Mutating a minibinder against a bacterial metal-binding protein

Target sequence: MYRTRRYSADISIGKYLDEYVDVPKFLELCQACPNYNRKWSCPPYDFGPEDYWNKYEKMHIIGTKIIFDEEVIGRKYPSEETNNIVKTVIRQEQSVLLDELLGLEEKYAGSIGLAAGSCNICENCTRPYGNACNHADKLRYSIESLGGDVEKTVKKLLGLELQWMREGNLPEYFLLVNALLTPS

Starting binder, 70 residues: MRKRFSEMTDEEKLERLKKTAKALYYLENGPYSLIGKPELEEMQNMSLEELVDALDRYYPEFNFRERLRQ

Modelled complex:
Amino acid sequence: MYRTRRYSADISIGKYLDEYVDVPKFLELCQACPNYNRKWSCPPYDFGPEDYWNKYEKMHIIGTKIIFDEEVIGRKYPSEETNNIVKTVIRQEQSVLLDELLGLEEKYAGSIGLAAGSCNICENCTRPYGNACNHADKLRYSIESLGGDVEKTVKKLLGLELQWMREGNLPEYFLLVNALLTPS
Amino acid sequence: MRKRFSEMTDEEKLERLKKTAKALYYLENGPYSLIGKPELEEMQNMSLEELVDALDRYYPEFNFRERLRQ
């Protein structure tokens, strides 16, 4: 059905903040996103994203390439069934990666994982209803939700390109980008 | 804090959805992005009906046509 390949890089938080983070730009984009104020992993926040980054000193970036077999993908304007298969795989791989990061947090005291994309633990997030998160122990922010430029990150640090749909064709691969932030 | 879609004119809805298309282009970093730069540029010149159809095709999970009724 599909396969995965992993890529990684390391960078100091100071350099990442200087060269890859633009909080005002990404918060403005988030205000126009459907998830704004509707997911606990998305803004608005009661903290400053720069302060969040500055709690850590090192960043380990993990890129996961998901490559579907051509018999699954490679059709113009994929069917609803094909789209559902792709979304299901991506959601499953996001969950696997989150679990791996939670395990690393237990191994490396004071570290925190960053998720690939907005939180998808619940089918319906509690935030729009004014209720606390039911999975606060697993809730993680993404690089982009904290103002990080994921496209620049993967291009410069992993040598990878994000691929998007063009003229109705699904991309040859999908890319999930996670990180582990460590205090030292 | 944000004006409801039901309180917007069609022109306001269109301008809001053009911003949303741009946000999705930049914020869908790797997992499942269906909007490329050429599609984003074409979307900036669409009518409201055309843009709603395009966004629901690319991001059906958000149900934009339904959101416009709220």

The binder's first helix lies against the target's Leu29, Ala32, Cys33 and Pro34, and the following loop reaches toward the target's Ile90 and Phe174. Every structure here, and every verdict on binding, is computed rather than measured. Each variant is compared with the template, the best design so far. Mutated positions always belong to the binder.

1. Claim: with isoleucine in place of Arg2, leucine in place of Lys19, glutamine in place of Glu39 and asparagine in place of Phe62, predicted binding stays about equal. True or false? Prediction: true, so the template stays. Leu19 packs against the target's Ala32 and Gln39 hydrogen-bonds to its Met165 backbone, but position 2 loses the target's Gln31 and position 62 its Asn35. Gains and losses may cancel.

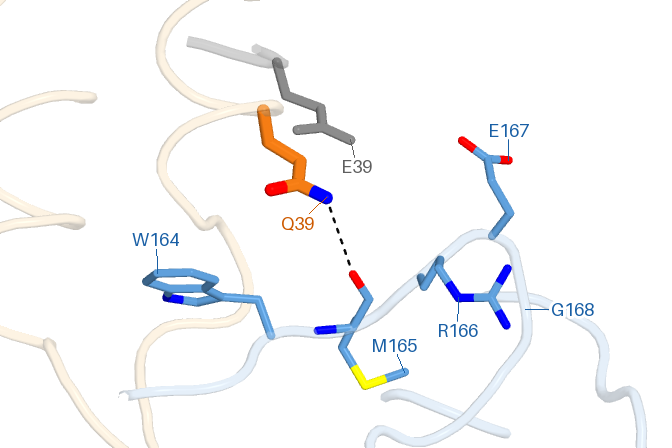
Glutamine (orange) in place of Glu39 (gray), near the target's Trp164, Met165 and Arg166 (blue). These views use one predicted model apiece and draw its polar contacts as dashes; the discussion ignores those that don't recur across predictions.

2. Is modelled binding better with methionine alone in place of Phe62? Prediction: no, it is worse. The ring rests on the target's Pro34 and Asn35. A flexible chain may fit there less well, but this variant's placement is too uncertain to show why.

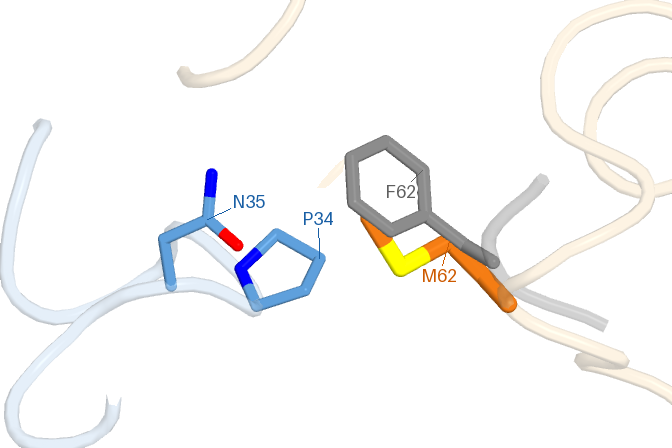
Methionine in place of Phe62, with the target's Pro34 and Asn35.

3. How do histidine in place of Pro31 and proline in place of Ser33 alter recognition of the target? Prediction: recognition improves, and this becomes the template. Both old loop residues only graze the target. His31 hydrogen-bonds to its Glu144 and Gly117 and pairs backbones with its Leu175, as proline, lacking an amide hydrogen, could not readily do. Pro33 settles against the target's Gln163, Trp164 and Phe174. Either mutation, or both, could be responsible.

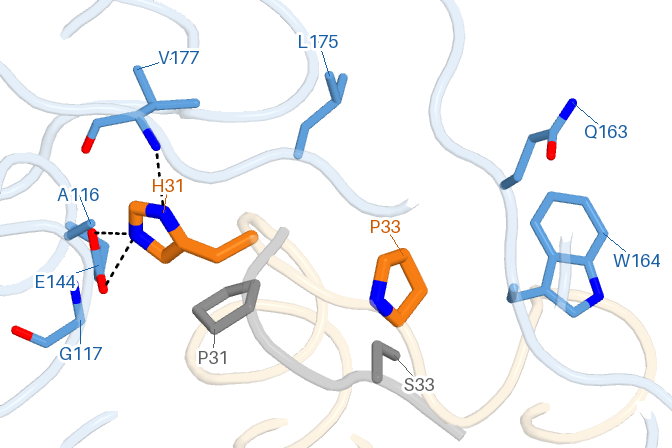
Histidine and proline in place of Pro31 and Ser33, near the target's Glu144, Trp164 and Leu175.

4. Claim: alanine in place of Glu15 leaves predicted binding about equal. True or false? Prediction: true, and the template is kept. Neither side chain at this first-helix position makes lasting contact with the target.

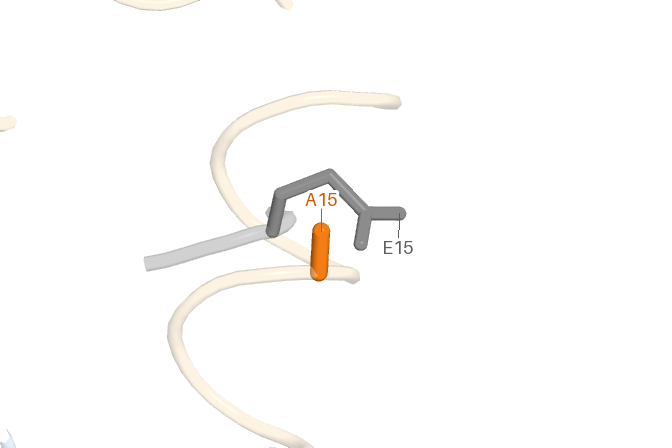
Alanine in place of Glu15, with no target residue close enough to draw.

5. Does lysine in place of Asn29 give better computed binding? Prediction: yes, and it is carried forward. Asparagine just brushes the target's Leu162. The longer lysine lies along its Leu162 and Trp164 and forms a salt bridge with its Glu151, probably supplying both packing and charge attraction. The binder's Tyr32 also leaves the target's Phe174 and hydrogen-bonds to its Gln94.

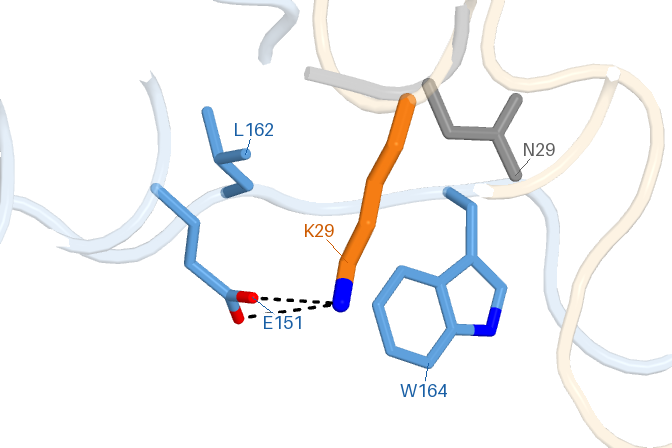
Lysine in place of Asn29, with the target's Glu151, Leu162 and Trp164.

6. What does serine in place of Gly36 do to recognition? Prediction: recognition worsens, so glycine stays. This loop position loses its faint touch on the target's Trp164, and the binder's Tyr32 stops packing against the target's Gln94. These small shifts do not clearly explain the result.

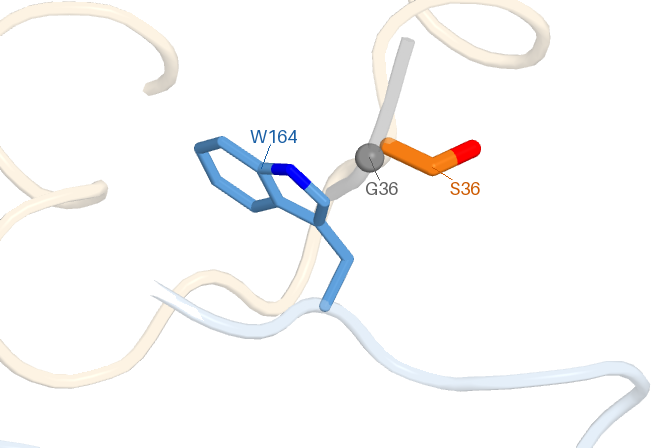
Serine in place of Gly36, near the target's Trp164.

7. Claim: a variant with isoleucine in place of Tyr25 is predicted to bind about as well as the template. True or false? Prediction: false; it binds worse. Tyrosine only skims the target's Trp164, yet without it the binder's Lys29 loses its salt bridge and its Tyr32 parts from the target's Gln94. The helix-borne ring may help position the adjoining loop.

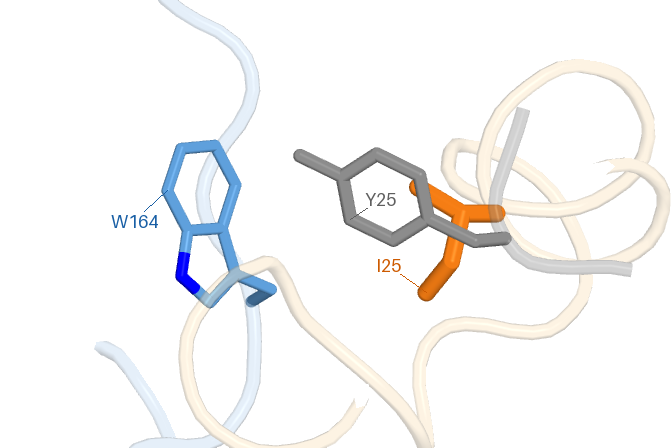
Isoleucine in place of Tyr25, near the target's Trp164.

8. Is modelled binding better with valine in place of Arg2, isoleucine in place of His31, phenylalanine in place of Lys37 and tyrosine in place of Glu61? Prediction: no, it is far worse. His31 nestles against the target's Ala116, Gly117, Leu176 and Val177, whereas isoleucine hardly reaches the surface. Tyr61 forfeits the salt bridge to the target's Lys87, and Val2 and Phe37 offer little contact. The losses at 31 and 61 are plausible causes, though neither is isolated.

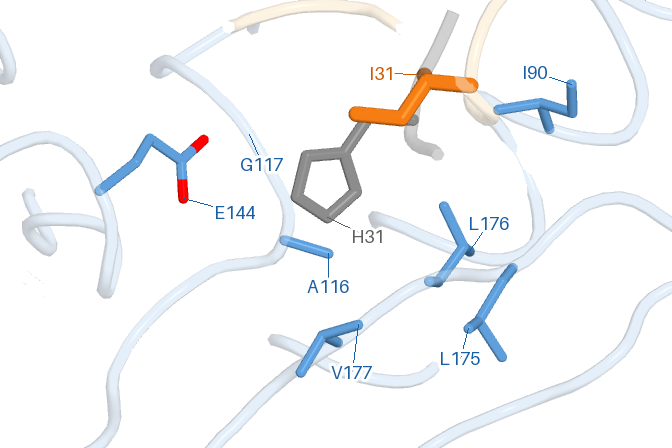
Isoleucine in place of His31, near the target's Ala116, Gly117, Glu144 and Val177.

9. How does recognition respond to glutamine in place of Arg16, glutamate in place of Tyr26, serine in place of Gly36 and proline in place of Lys37? Prediction: it improves, and all these mutations enter the template. Gln16 grazes the target's Ala32, and Glu26 keeps tyrosine's contact with its Leu29. Ser36 and Pro37, at the start of the second helix, now pack against the target's Trp164. Serine alone was unfavorable, so perhaps proline reshapes this turn to suit it, although credit cannot be assigned.

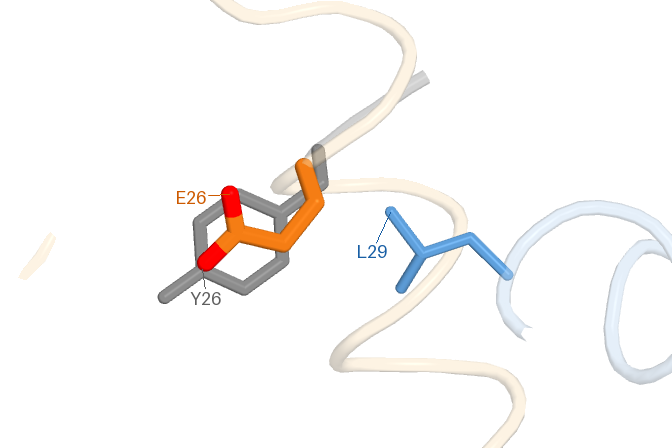
Glutamate in place of Tyr26, beside the target's Leu29.

10. Claim: predicted binding is about equal with aspartate in place of Tyr32, leucine in place of Pro33, tryptophan in place of Glu61 and isoleucine in place of Phe62. True or false? Prediction: false; the variant binds worse. Asp32 puts a charge beside the target's nonpolar Ile90 and Phe174 while losing its Leu176 and Gln94. Leu33 loses the target's Phe174, Ile62 loses its Asn35, and Trp61 touches its Lys87 without a salt bridge. Any of these could contribute.

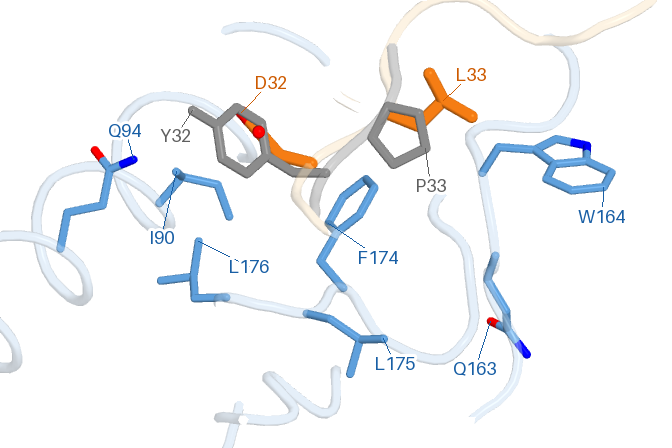
Aspartate and leucine in place of Tyr32 and Pro33, near the target's Ile90, Gln94, Trp164 and Phe174.

11. Is computed binding better with phenylalanine in place of Lys29, leucine in place of Ile35, glutamine in place of Arg57 and tyrosine in place of Arg67? Prediction: no, worse. Phe29 packs against the target's Glu151 and Leu162 but cannot form a salt bridge. Gln57 and Tyr67 lose hydrogen bonds to the target's Asn83 and Pro34, respectively, while position 35 remains marginal. The binder's His31 also loses backbone bonds. Together these losses seem to outweigh removing Arg67's positive charge from beside the target's Arg38.

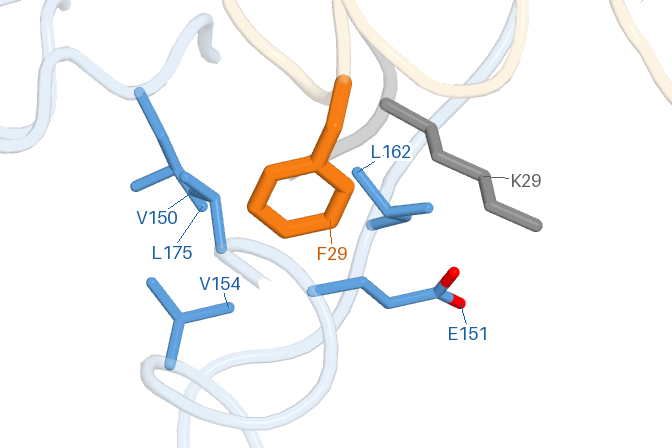
Phenylalanine in place of Lys29, near the target's Glu151 and Leu162.

12. How does leucine in place of Phe62 affect recognition? Prediction: recognition worsens. Leucine keeps the target's Pro34 but misses its Asn35, and the binder's Tyr32 loses its hydrogen bond to the target's Gln94. The broad ring probably covers this loop better, though asparagine here was tolerated alongside other mutations.

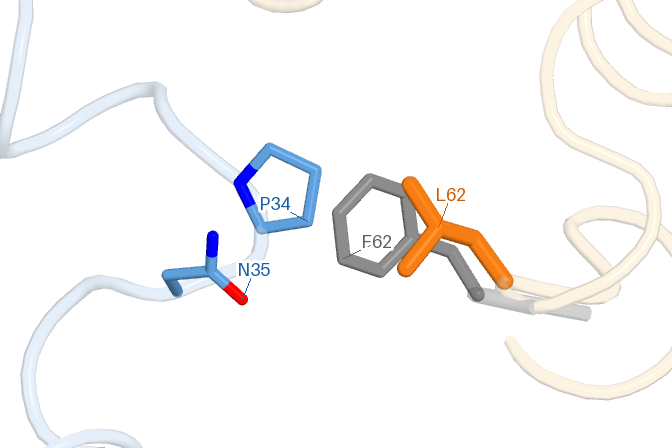
Leucine in place of Phe62, with the target's Pro34 and Asn35.

13. Claim: phenylalanine in place of Tyr58 preserves predicted binding. True or false? Prediction: true, roughly, and the template stays. This third-helix position hydrogen-bonds to the target's Lys87 through its backbone, which needs no hydroxyl. Neighboring Arg57 loses its bond to the target's Asn83 at little apparent cost.

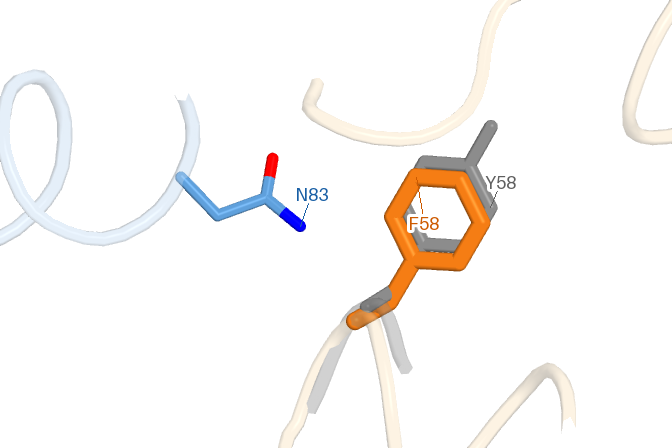
Phenylalanine in place of Tyr58, near the target's Asn83.

14. Does modelled binding improve with phenylalanine in place of Gly30, phenylalanine in place of Tyr32, alanine in place of Pro37 and aspartate in place of Glu61? Prediction: no, it falls. Phe30 gains packing on the target's Val150, Glu151 and Leu162, but the binder's His31 loses its bonds to the target's Glu144 and Leu175, perhaps through crowding. Phe32 cannot hydrogen-bond to the target's Gln94 and shifts toward its Val86. Ala37 leaves the target's Trp164, while Asp61 keeps the salt bridge.

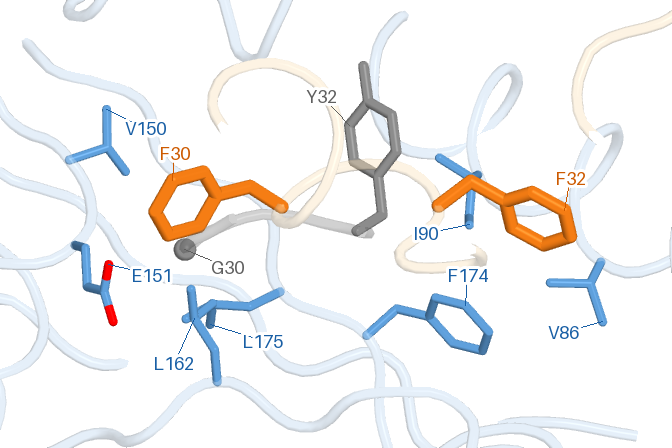
Phenylalanines in place of Gly30 and Tyr32, near the target's Val86, Ile90, Val150 and Leu162.

15. What happens to recognition with methionine in place of Ala23 and isoleucine in place of Phe62? Prediction: it becomes far worse. Met23 extends alanine's contacts to the target's Cys33 and Pro34, but the binder's Leu27 comes away from the target's Leu29, Cys30 and Cys33. The bulkier residue may wedge the helix out of position. Ile62 again loses the target's Asn35, so the cause may be shared.

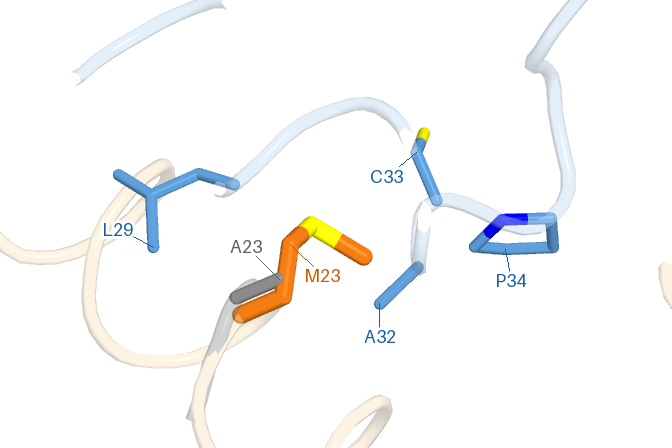
Methionine in place of Ala23, with the target's Leu29, Ala32, Cys33 and Pro34.

The best design is variant 9, which also carries the mutations of variants 3 and 5. It is predicted to bind far better than the starting binder, with a confidently modelled interface.

Final sequence: MRKRFSEMTDEEKLEQLKKTAKALYELEKGHYPLISPPELEEMQNMSLEELVDALDRYYPEFNFRERLRQ

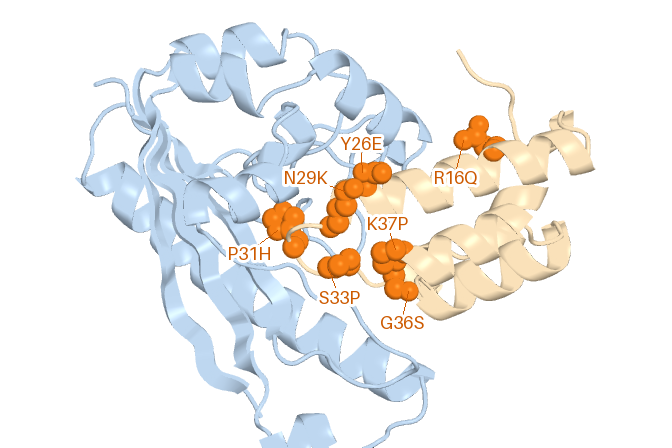
The final complex, with the target pale blue, the binder pale orange and side chains that differ from the start as orange spheres.

What does this target want? The predictions favor a binder loop that combines polar bonds with close packing: lysine at 29 for the target's Glu151, histidine at 31 for its Glu144 and Leu175 strand, and tyrosine at 32 for its Ile90 and Gln94. Prolines at 33 and 37 suit the target's Trp164, with serine at 36 favored only in combination. Around the target's Leu29 to Asn35, they favor small Ala23, nonpolar Leu27 and aromatic Phe62 on the binder. Tyr25 appears to support the loop, and an acid at 61 complements the target's Lys87.

The predictions disfavor isoleucine at 25 and methionine or leucine at 62. With less certainty, since these mutations came in groups, they also disfavor bulk at 23 or 30 and trading the polar groups at 29, 31 or 32 for purely nonpolar side chains.